# Shaping a Minibinder Against a Phosphoglucomutase

A lone tryptophan stands out in this binding site, set in a loop near the start of the target chain. The rest of the site combines largely hydrophobic helices with strands and loops bearing charged side chains. The target is a phosphoglucomutase from unclassified Candidatus Aminicenantes, possibly just one domain of the enzyme.

Target sequence: MAVKGWRGGIARSVATTHLIDRIARAYDLPVYRTKVGFKFLADLWLQNKIVFGGEETASLAVARHLPEKDGIMAGLLTAEMVAASGRRLSDLIVGLFRKYGERIGLQKNIPSNPERTRNLRRLIKVPPSRLAGRPVENIETIEGIKFDFKGDDWVLLRTSGTEPLIRCYAEAGTKRDLRALVKAALEKLG

The starting design was a 65-residue minibinder with two helices joined by an acidic loop.

Starting binder: MSISELFLELFLAFMYNYYINKNLTDNDDDLDDIDDIEEKQKKERKEFIEKMEKFLEEFLKILSS

Predicted starting complex, target first:
């Protein structure tokens, strides 16, 4: 999508829903994946690489607007766009899921320990080609390790920088698939 | 496809995901809570829509006053 002064892709953190990726594909825009943290989003915005970006905590960066952590500008822009659309929010949400499909996701935080930390490190160094009985389509290690699967399913394991935790994020199309991904990922840690 | 439609869809996706994930995070390795996740997500979606609609109503009142 190219509008004068609105060139660039869509950014999200590695821990953010792949619904963003489905939307970006529909508009034929590249997706930039970042480490968790607002500064990485702001860096892409400063480089003029993105027209829109966000992370799982709803910090947003939009072209021609100053990046904003608290989302006040984002809330006002959203309200204006919903009002201008003439559509009810419930219809917009239903339409969004009809168009792109609904994702089911969760986050599990488990206590870290030397064994689990060691196992996570080994997993990053020598990742498996299959997980939960599924072929892995892509592996990212920009923060922890993220396994991508067919159908925009994924699971991410990362250490917490501030707490003695390992965080497991996962997203799938059904609760059965979600359970299988989380179970398999946690089993790799012991 | 317009730029404003793109931004509306992205805004809704980020805000919805934030709201859902905030309310579905768990601090243990017990997998039994996944059994109810579809029902919990449906409930949180309804609450998200209600809160956002209330916000929009208040926003419009401010503009008209």
């Amino acid at each position: 999508m190219a509008v004068k002064g609105w060139r660039g892709g869509i950014a999200r953190s590695v821990a953010t829903t792949h619904l963003i990726d489905r939307i970006a594909r529909a508009y034929d825009l590249p997706v930039y994946r970042t480490k968790v943290g607002f500064k990485f989003l702001a860096d892409l915005w400063l480089q003029n690489k993105i027209v829109f970006g966000g992370e799982e905590t709803a910090s947003l960066a939009v072209a021609r607007h100053l990046p904003e952590k608290d989302g006040i500008m984002a809330g006002l822009l959203t309200a204006e766009m919903v009002a201008a659309s003439g559509r009810r929010l419930s219809d917009l949400i239903v339409g969004l899921f009809r168009k792109y499909g609904e994702r089911i996701g969760l986050q599990k935080n488990i206590p870290s320990n030397p064994e689990r930390t060691r196992n996570l490190r080994r997993l990053i160094k020598v990742p498996p080609s299959r997980l939960a009985g599924r072929p892995v389509e892509n592996i990212e290690t920009i923060e922890g390790i993220k396994f991508d699967f067919k159908g925009d399913d994924w699971v991410l394991l990362r250490t917490s920088g501030t707490e003695p935790l390992i965080r497991c994020y996962a997203e799938a199309g059904t609760k059965r698939d979600l359970r299988a991904l989380v179970k398999a990922a946690l089993e790799k840690l012991g | 496809m317009s730029i404003s439609e793109l931004f509306l869809e992205l805004f809704l996706a980020f805000m919805y995901n934030y709201y859902i994930n905030k309310n579905l995070t768990d601090n243990d390795d017990d997998l039994d809570d996944i059994d109810d996740i579809e029902e919990k997500q449906k409930k949180e979606r309804k609450e998200f829509i209600e809160k956002m609609e209330k916000f929009l109503e208040e926003f419009l009142k401010i503009l008209s006053s």

All structures here were predicted, and every change in binding was judged by a computational model, with nothing measured. Each round made one mutation in the current lead, the best design up to that point.

## Round 1: I49L

Ile49, in the binder's second helix, rested against the target's Ser90 and Ile93. With leucine in its place, the design ranked worse than the starting binder. Leu49 kept Ser90 but traded Ile93 for Leu89, and the distant binder residue Asp26 lost its bonds to the target's Gln107, Lys108 and Asn109. Moving the side chain's branch point may have changed how the helix sat.

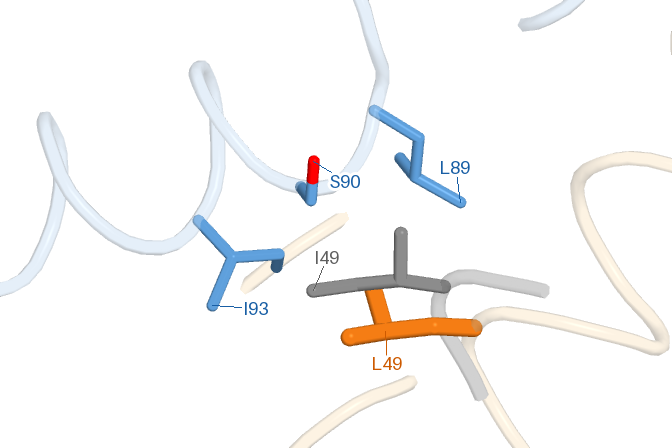
Close-up of I49L near Leu89, Ser90 and Ile93, with the old side chain gray, the new one orange and target residues blue. These views use one predicted model apiece and draw its polar contacts as dashes; the discussion ignores those that don't recur across predictions.

## Round 2: F11V

In the first helix, the binder's Phe11 lay against Leu60, Ala74 and Thr78 of the target. Substituting valine left the ranking about the same, so the lead stood. Val11 touched Ala74 and Leu77, while the binder's Met15 and Met52 picked up Ala74 and Thr78. These neighbors may have compensated for the missing ring.

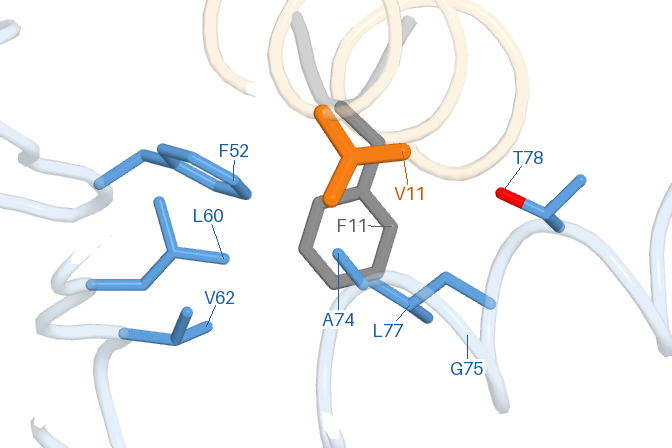
F11V among target residues including Leu60, Ala74, Leu77 and Thr78.

## Round 3: I34E

The binder's Ile34, early in the second helix, packed against the target's Leu106, Arg179 and Val182. A glutamate there underperformed in silico and was dropped. Glu34 only grazed Arg176, the binder shifted, and its Asp26 lost bonds to the target's Gln107 and Lys108. Despite the nearby arginines, this spot seemed to need a hydrophobic side chain.

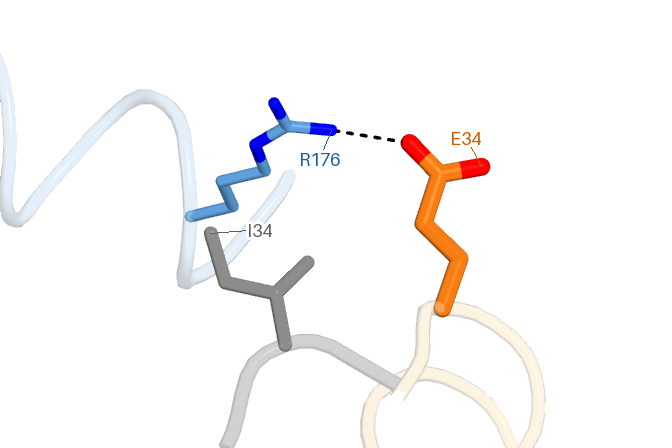
I34E beside the target's Arg176, with the previous binder superimposed on the new pose.

## Round 4: E53M

Glu53 of the binder's second helix leaned on the target's Leu89. The methionine variant ranked worse than the current lead. Met53 still touched Leu89, but binder Leu12 lost target Ile93, and the binder's loop lost hydrogen bonds to Asn109. The local contact did not explain the result, though removing the negative charge may have mattered.

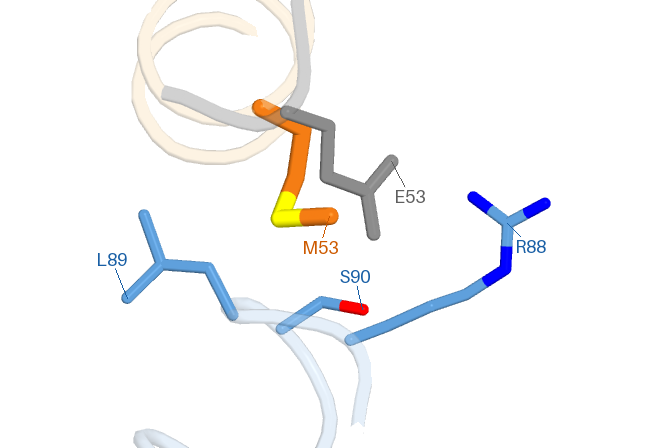
E53M with the target's Arg88, Leu89 and Ser90.

## Round 5: I34H

Histidine was next to replace the binder's Ile34, which sat against Leu106, Arg179 and Val182 of the target. The design ranked worse and was set aside. His34 left that patch and merely brushed Arg176. Binder Asn21 found target Gly105 and Leu106, but Thr25 and Asp26 lost their hold on the target's Gln107. A flat, polar ring was probably a poor substitute for an aliphatic side chain.

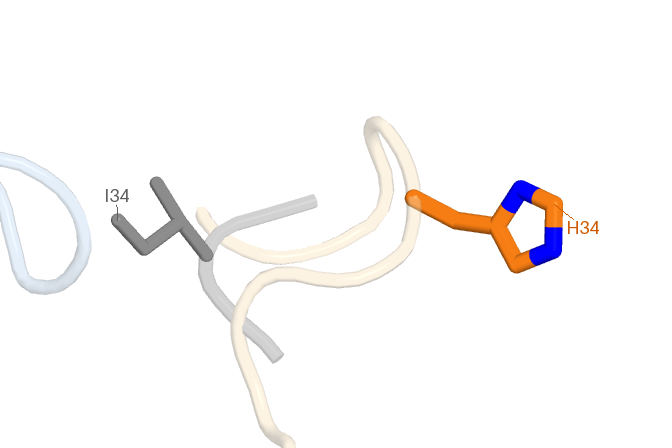
Close-up of I34H, with the previous binder superimposed on the new pose.

## Round 6: L10F

Leu10, in the binder's first helix, occupied a hydrophobic pocket formed by the target's Ile10, Ile20, Ile23 and Phe52. Phenylalanine underperformed leucine in silico, leaving the lead unchanged. The ring kept those partners and also reached Trp6, Ala24 and Leu29, but binder Leu6 lost its backbone hydrogen bond to target Tyr27, and binder Phe7 lost Val62. The extra bulk probably unsettled the neighboring residues.

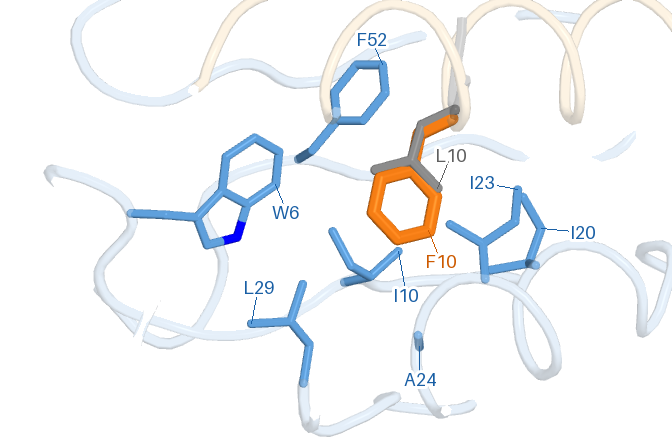
L10F amid the target's Trp6, Ile10, Ile20, Ile23, Ala24, Leu29 and Phe52.

## Round 7: I49H

This mutation put histidine in place of the binder's Ile49, the partner of target Ser90 and Ile93. The lead ranked better than the variant and stayed. His49 retained only Ile93, and binder Asp26 lost its bonds to the target strand, as it had with leucine. Since both a hydrophobic and a polar replacement fell short, isoleucine's particular shape seemed to matter.

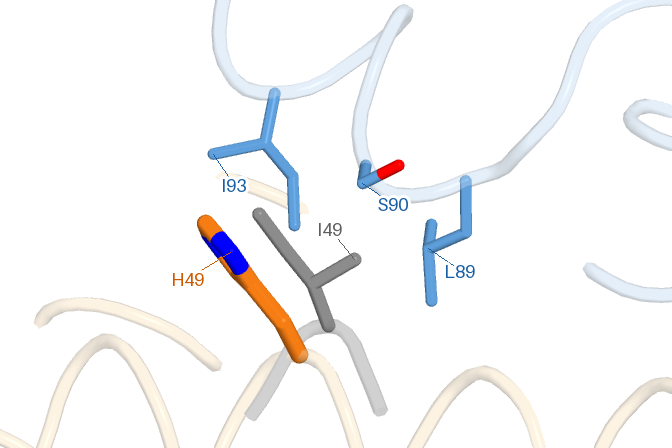
I49H alongside the target's Leu89, Ser90 and Ile93.

## Round 8: F11Y

Tyrosine added a hydroxyl to the binder's Phe11, whose ring contacted target Leu60, Ala74 and Thr78. The ranking hardly moved, and phenylalanine was retained. Tyr11 preserved those contacts and added Gly75. Together with the valine result, this suggested a position tolerant of different side-chain sizes.

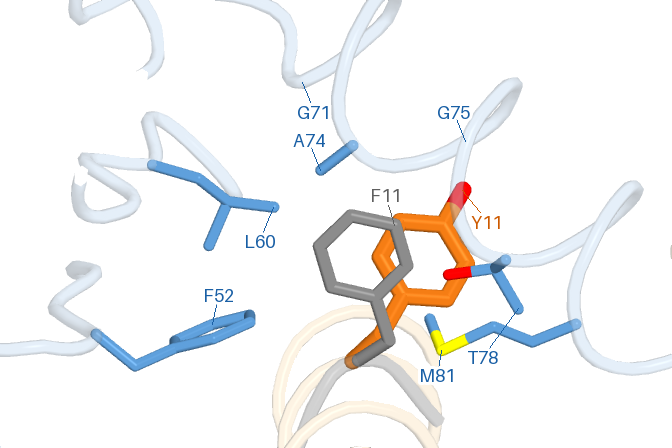
F11Y with target residues including Leu60, Ala74, Gly75 and Thr78.

## Round 9: L10I

The binder's Leu10, nestled among target Ile10, Ile20, Ile23 and Phe52, was exchanged for its isomer isoleucine. This design ranked worse and was not kept. The new side chain touched the same residues, so the contacts offered no clear explanation. Considering phenylalanine too, the pocket may have been sensitive to shape as well as size.

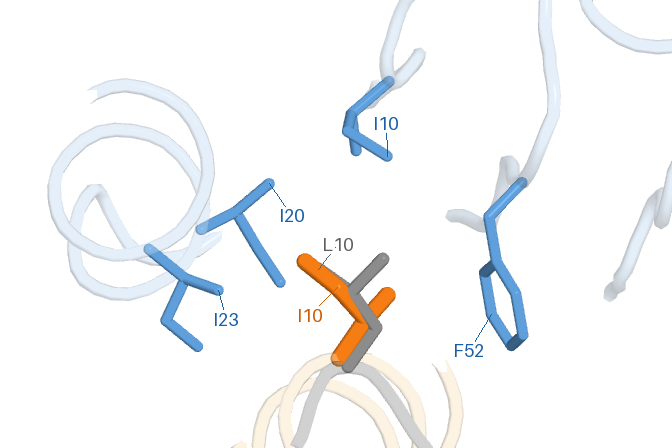
L10I in the pocket of the target's Ile10, Ile20, Ile23 and Phe52.

## Round 10: Y18A

Tyr18, at the end of the binder's first helix, lay on the target's Glu56, Thr57 and Ala58. Trimmed to alanine, the design outperformed the starting binder in silico and became the current lead. Ala18 kept Thr57 and Ala58 and gave up Glu56, while binder Ile34 and Ile37 gained target Lys108 and Lys175, respectively. A small, helix-favoring residue may have sat more easily against this target loop than a bulky ring.

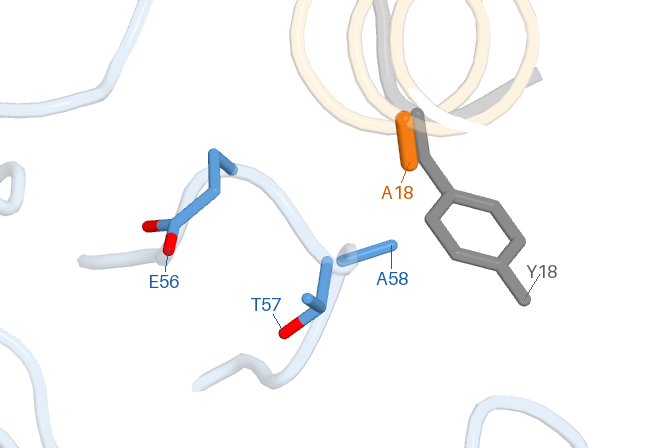
Y18A next to the target's Glu56, Thr57 and Ala58.

## Round 11: I34V

In the new lead, binder Ile34 touched the target's Leu106, Lys108, Arg179 and Val182. Shortening it to valine gave a design that ranked worse, so isoleucine remained. Val34 made no lasting contact with the target, and binder Asp26 lost its bonds to Gln107, Lys108 and Asn109. Hydrophobic character alone was apparently insufficient, and isoleucine's reach seemed necessary too.

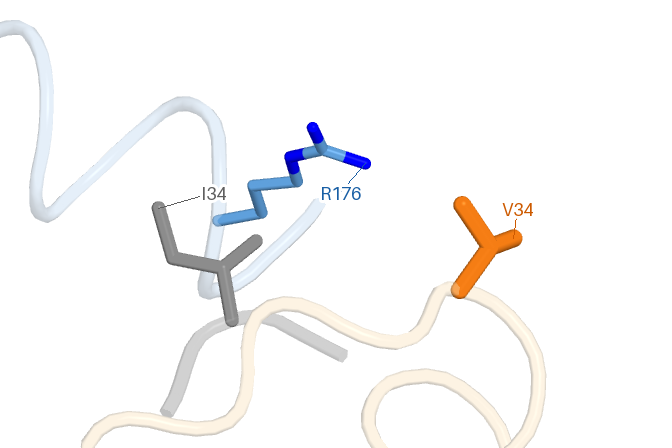
I34V near the target's Arg176, with the previous binder superimposed on the new pose.

## Round 12: D26F

Asp26, in the binder's loop, formed a salt bridge with target Lys108 and backbone-to-backbone hydrogen bonds with Gln107 and Asn109. Phenylalanine at this position ranked better, and Y18A/D26F took over as the current lead.

Phe26 gave up the salt bridge but kept the backbone bonds and packed against the target's Leu106. Binder Leu24 also gained a backbone hydrogen bond with Gln107, although Ile34 lost touch with Lys108. Covering a hydrophobic side chain was probably worth more than the ion pair, especially as the binder's Asp28 and Asp33 still paired with Lys108.

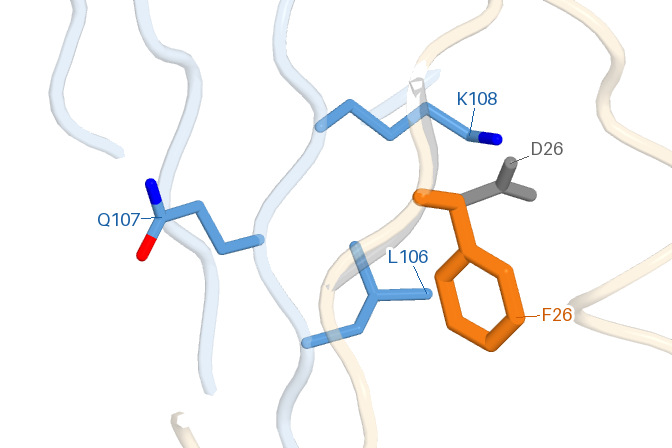
D26F against the target's Leu106, Gln107 and Lys108.

## Round 13: E53D

The binder's Glu53, resting on target Leu89, was shortened to aspartate. The two designs ranked about level, and the lead kept glutamate. Asp53 scarcely reached Leu89, which binder Ile49 now contacted. Methionine had kept that contact yet ranked worse, so the acidic group may have counted for more than the packing.

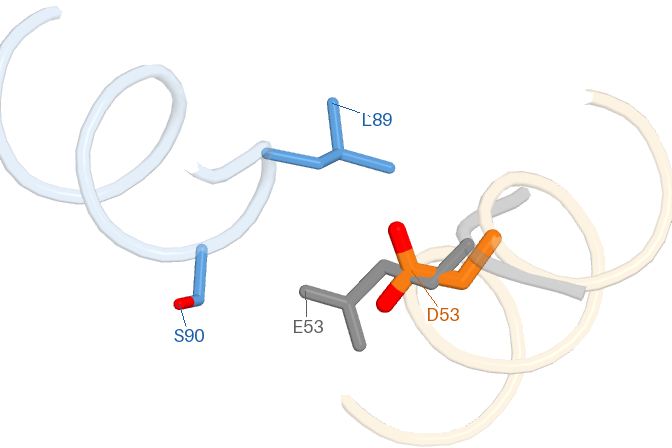
E53D beside the target's Leu89 and Ser90.

## Round 14: I3P

Ile3, at the start of the binder's first helix, touched the target's Val3 and Trp6. Proline made little difference to the ranking and was not carried forward. Pro3 held the same partners, and binder Leu6 also reached Trp6. Proline is often tolerated in a helix's first turn, where its missing amide hydrogen costs little, which may explain the result.

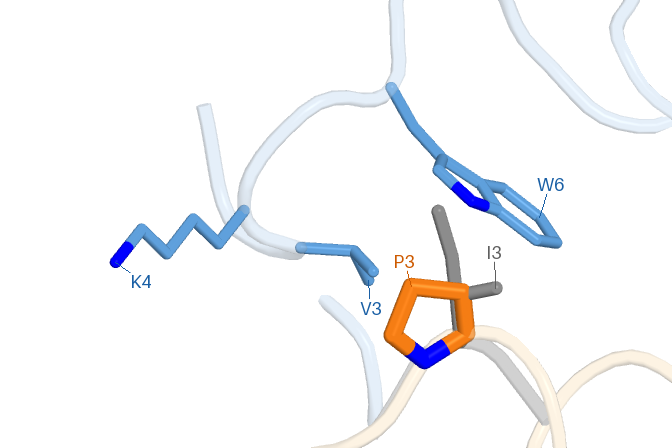
I3P with the target's Val3, Lys4 and Trp6.

## Round 15: L56F

Late in the second helix, binder Leu56 met the target's Ala79 and Val82. The phenylalanine variant ranked on a par with the lead, which stayed in place. Phe56 extended to Thr78 and Leu89 as well, but the neighboring binder residue Phe55 lost Ala79. The gain and the loss may have offset each other.

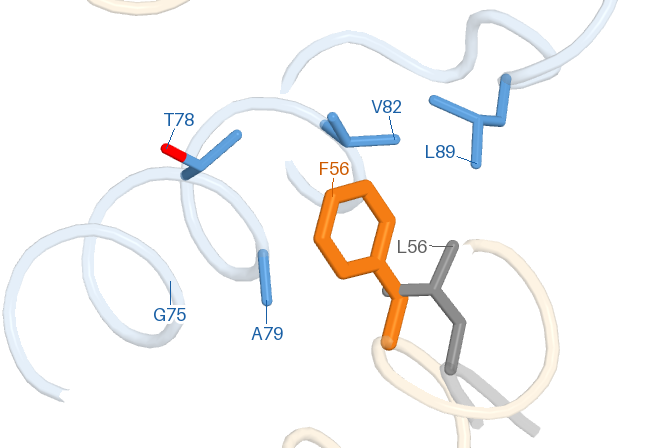
L56F near the target's Gly75, Thr78, Ala79, Val82 and Leu89.

## Round 16: L31M

The binder's loop residue Leu31 packed against target Arg179, Val182 and Lys183, and its backbone hydrogen-bonded to Arg179. Methionine neither outperformed nor underperformed it appreciably in silico, so leucine stayed. Met31 reproduced all of those contacts, suggesting that a flexible hydrophobic chain of similar size served equally well.

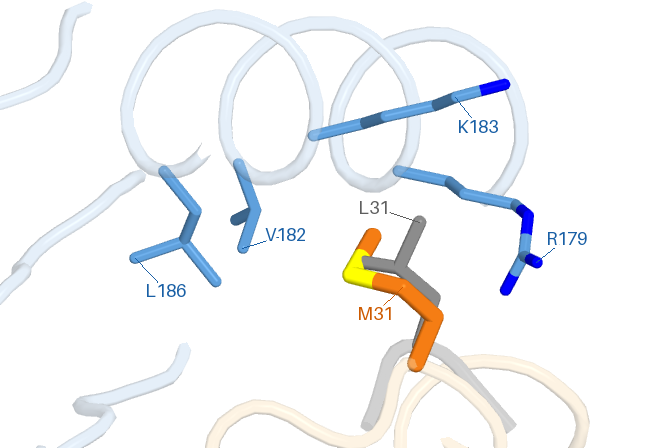
L31M against the target's Arg179, Val182, Lys183 and Leu186.

## Round 17: E38F

Glu38, in the binder's second helix, packed on the target's Ile104 and Lys175 and hydrogen-bonded to the Lys175 backbone. With phenylalanine there, the design ranked far worse and was discarded. Phe38 kept the packing, but its ring could not make the hydrogen bond. Binder Asp33 also lost its salt bridge to target Lys108, and binder Leu31 stopped packing on Arg179. The carboxylate had probably helped secure this end of the helix against a basic surface.

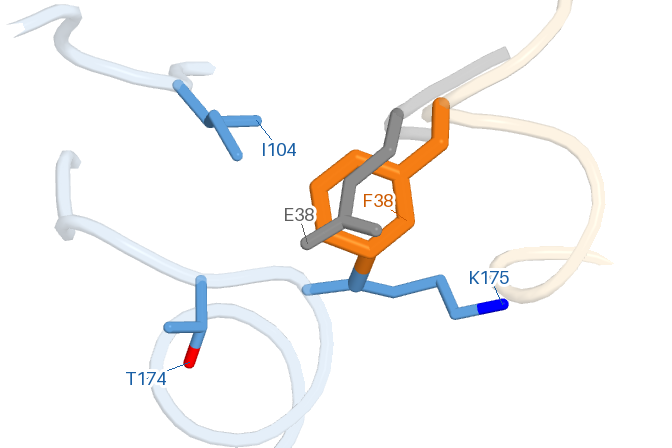
E38F beside the target's Ile104, Thr174 and Lys175.

## Round 18: L56N

Polar asparagine replaced the binder's Leu56, which contacted target Ala79 and Val82. The ranking was essentially unchanged, and so was the lead. Asn56 touched only Ala79, while binder Glu53 gained a hydrogen bond to target Ser90. With both larger and more polar residues tolerated, this position appeared to contribute little to predicted binding.

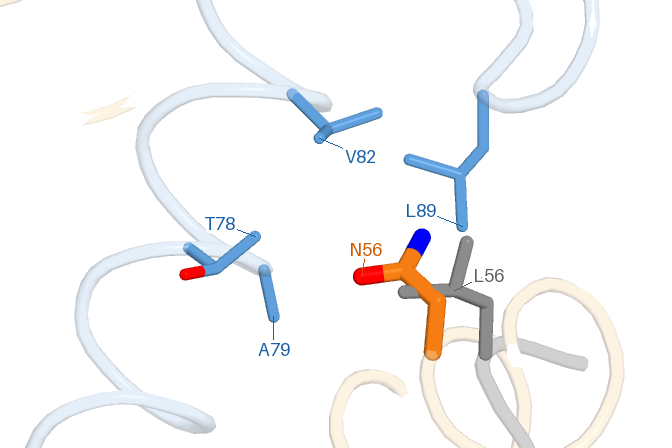
L56N with the target's Thr78, Ala79, Val82 and Leu89.

## The final design

The best design overall was Y18A/D26F. It ranked far better than the starting binder, and its interface was predicted with confidence.

Final binder: MSISELFLELFLAFMYNAYINKNLTFNDDDLDDIDDIEEKQKKERKEFIEKMEKFLEEFLKILSS

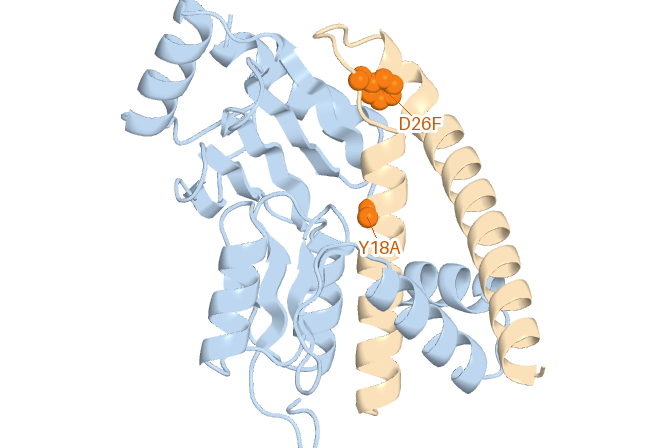
The whole final complex, with the target pale blue, the binder pale orange and the side chains that differ from the start shown as orange spheres.

## What this target wants from a binder

The predictions favored precisely shaped aliphatic residues at three binder positions: Leu10 in the pocket of target Ile10, Ile20, Ile23 and Phe52; Ile34 against Leu106, Arg179 and Val182; and Ile49 against Ser90 and Ile93. Even conservative substitutions ranked worse at each. The binder's Phe7, Glu9 and Phe14 also made extensive contacts, but were never varied.

In the binder's loop, the predictions favored backbone pairing with target Gln107 and Asn109, with phenylalanine at position 26 covering Leu106. They also preferred small alanine at binder position 18, glutamate at 38 to hydrogen-bond with the target's Lys175 backbone, and an acidic residue at 53. Binder positions 3, 11, 31 and 56 accepted the alternatives tried, without clear gain.

The changes to avoid, by these predictions, were reshaping the three aliphatic anchors, replacing the acids at 38 or 53 with hydrophobic residues, and, above all, putting phenylalanine at 38. Extra contacts alone were no guide: a larger side chain could touch more of the target and still rank the same or worse.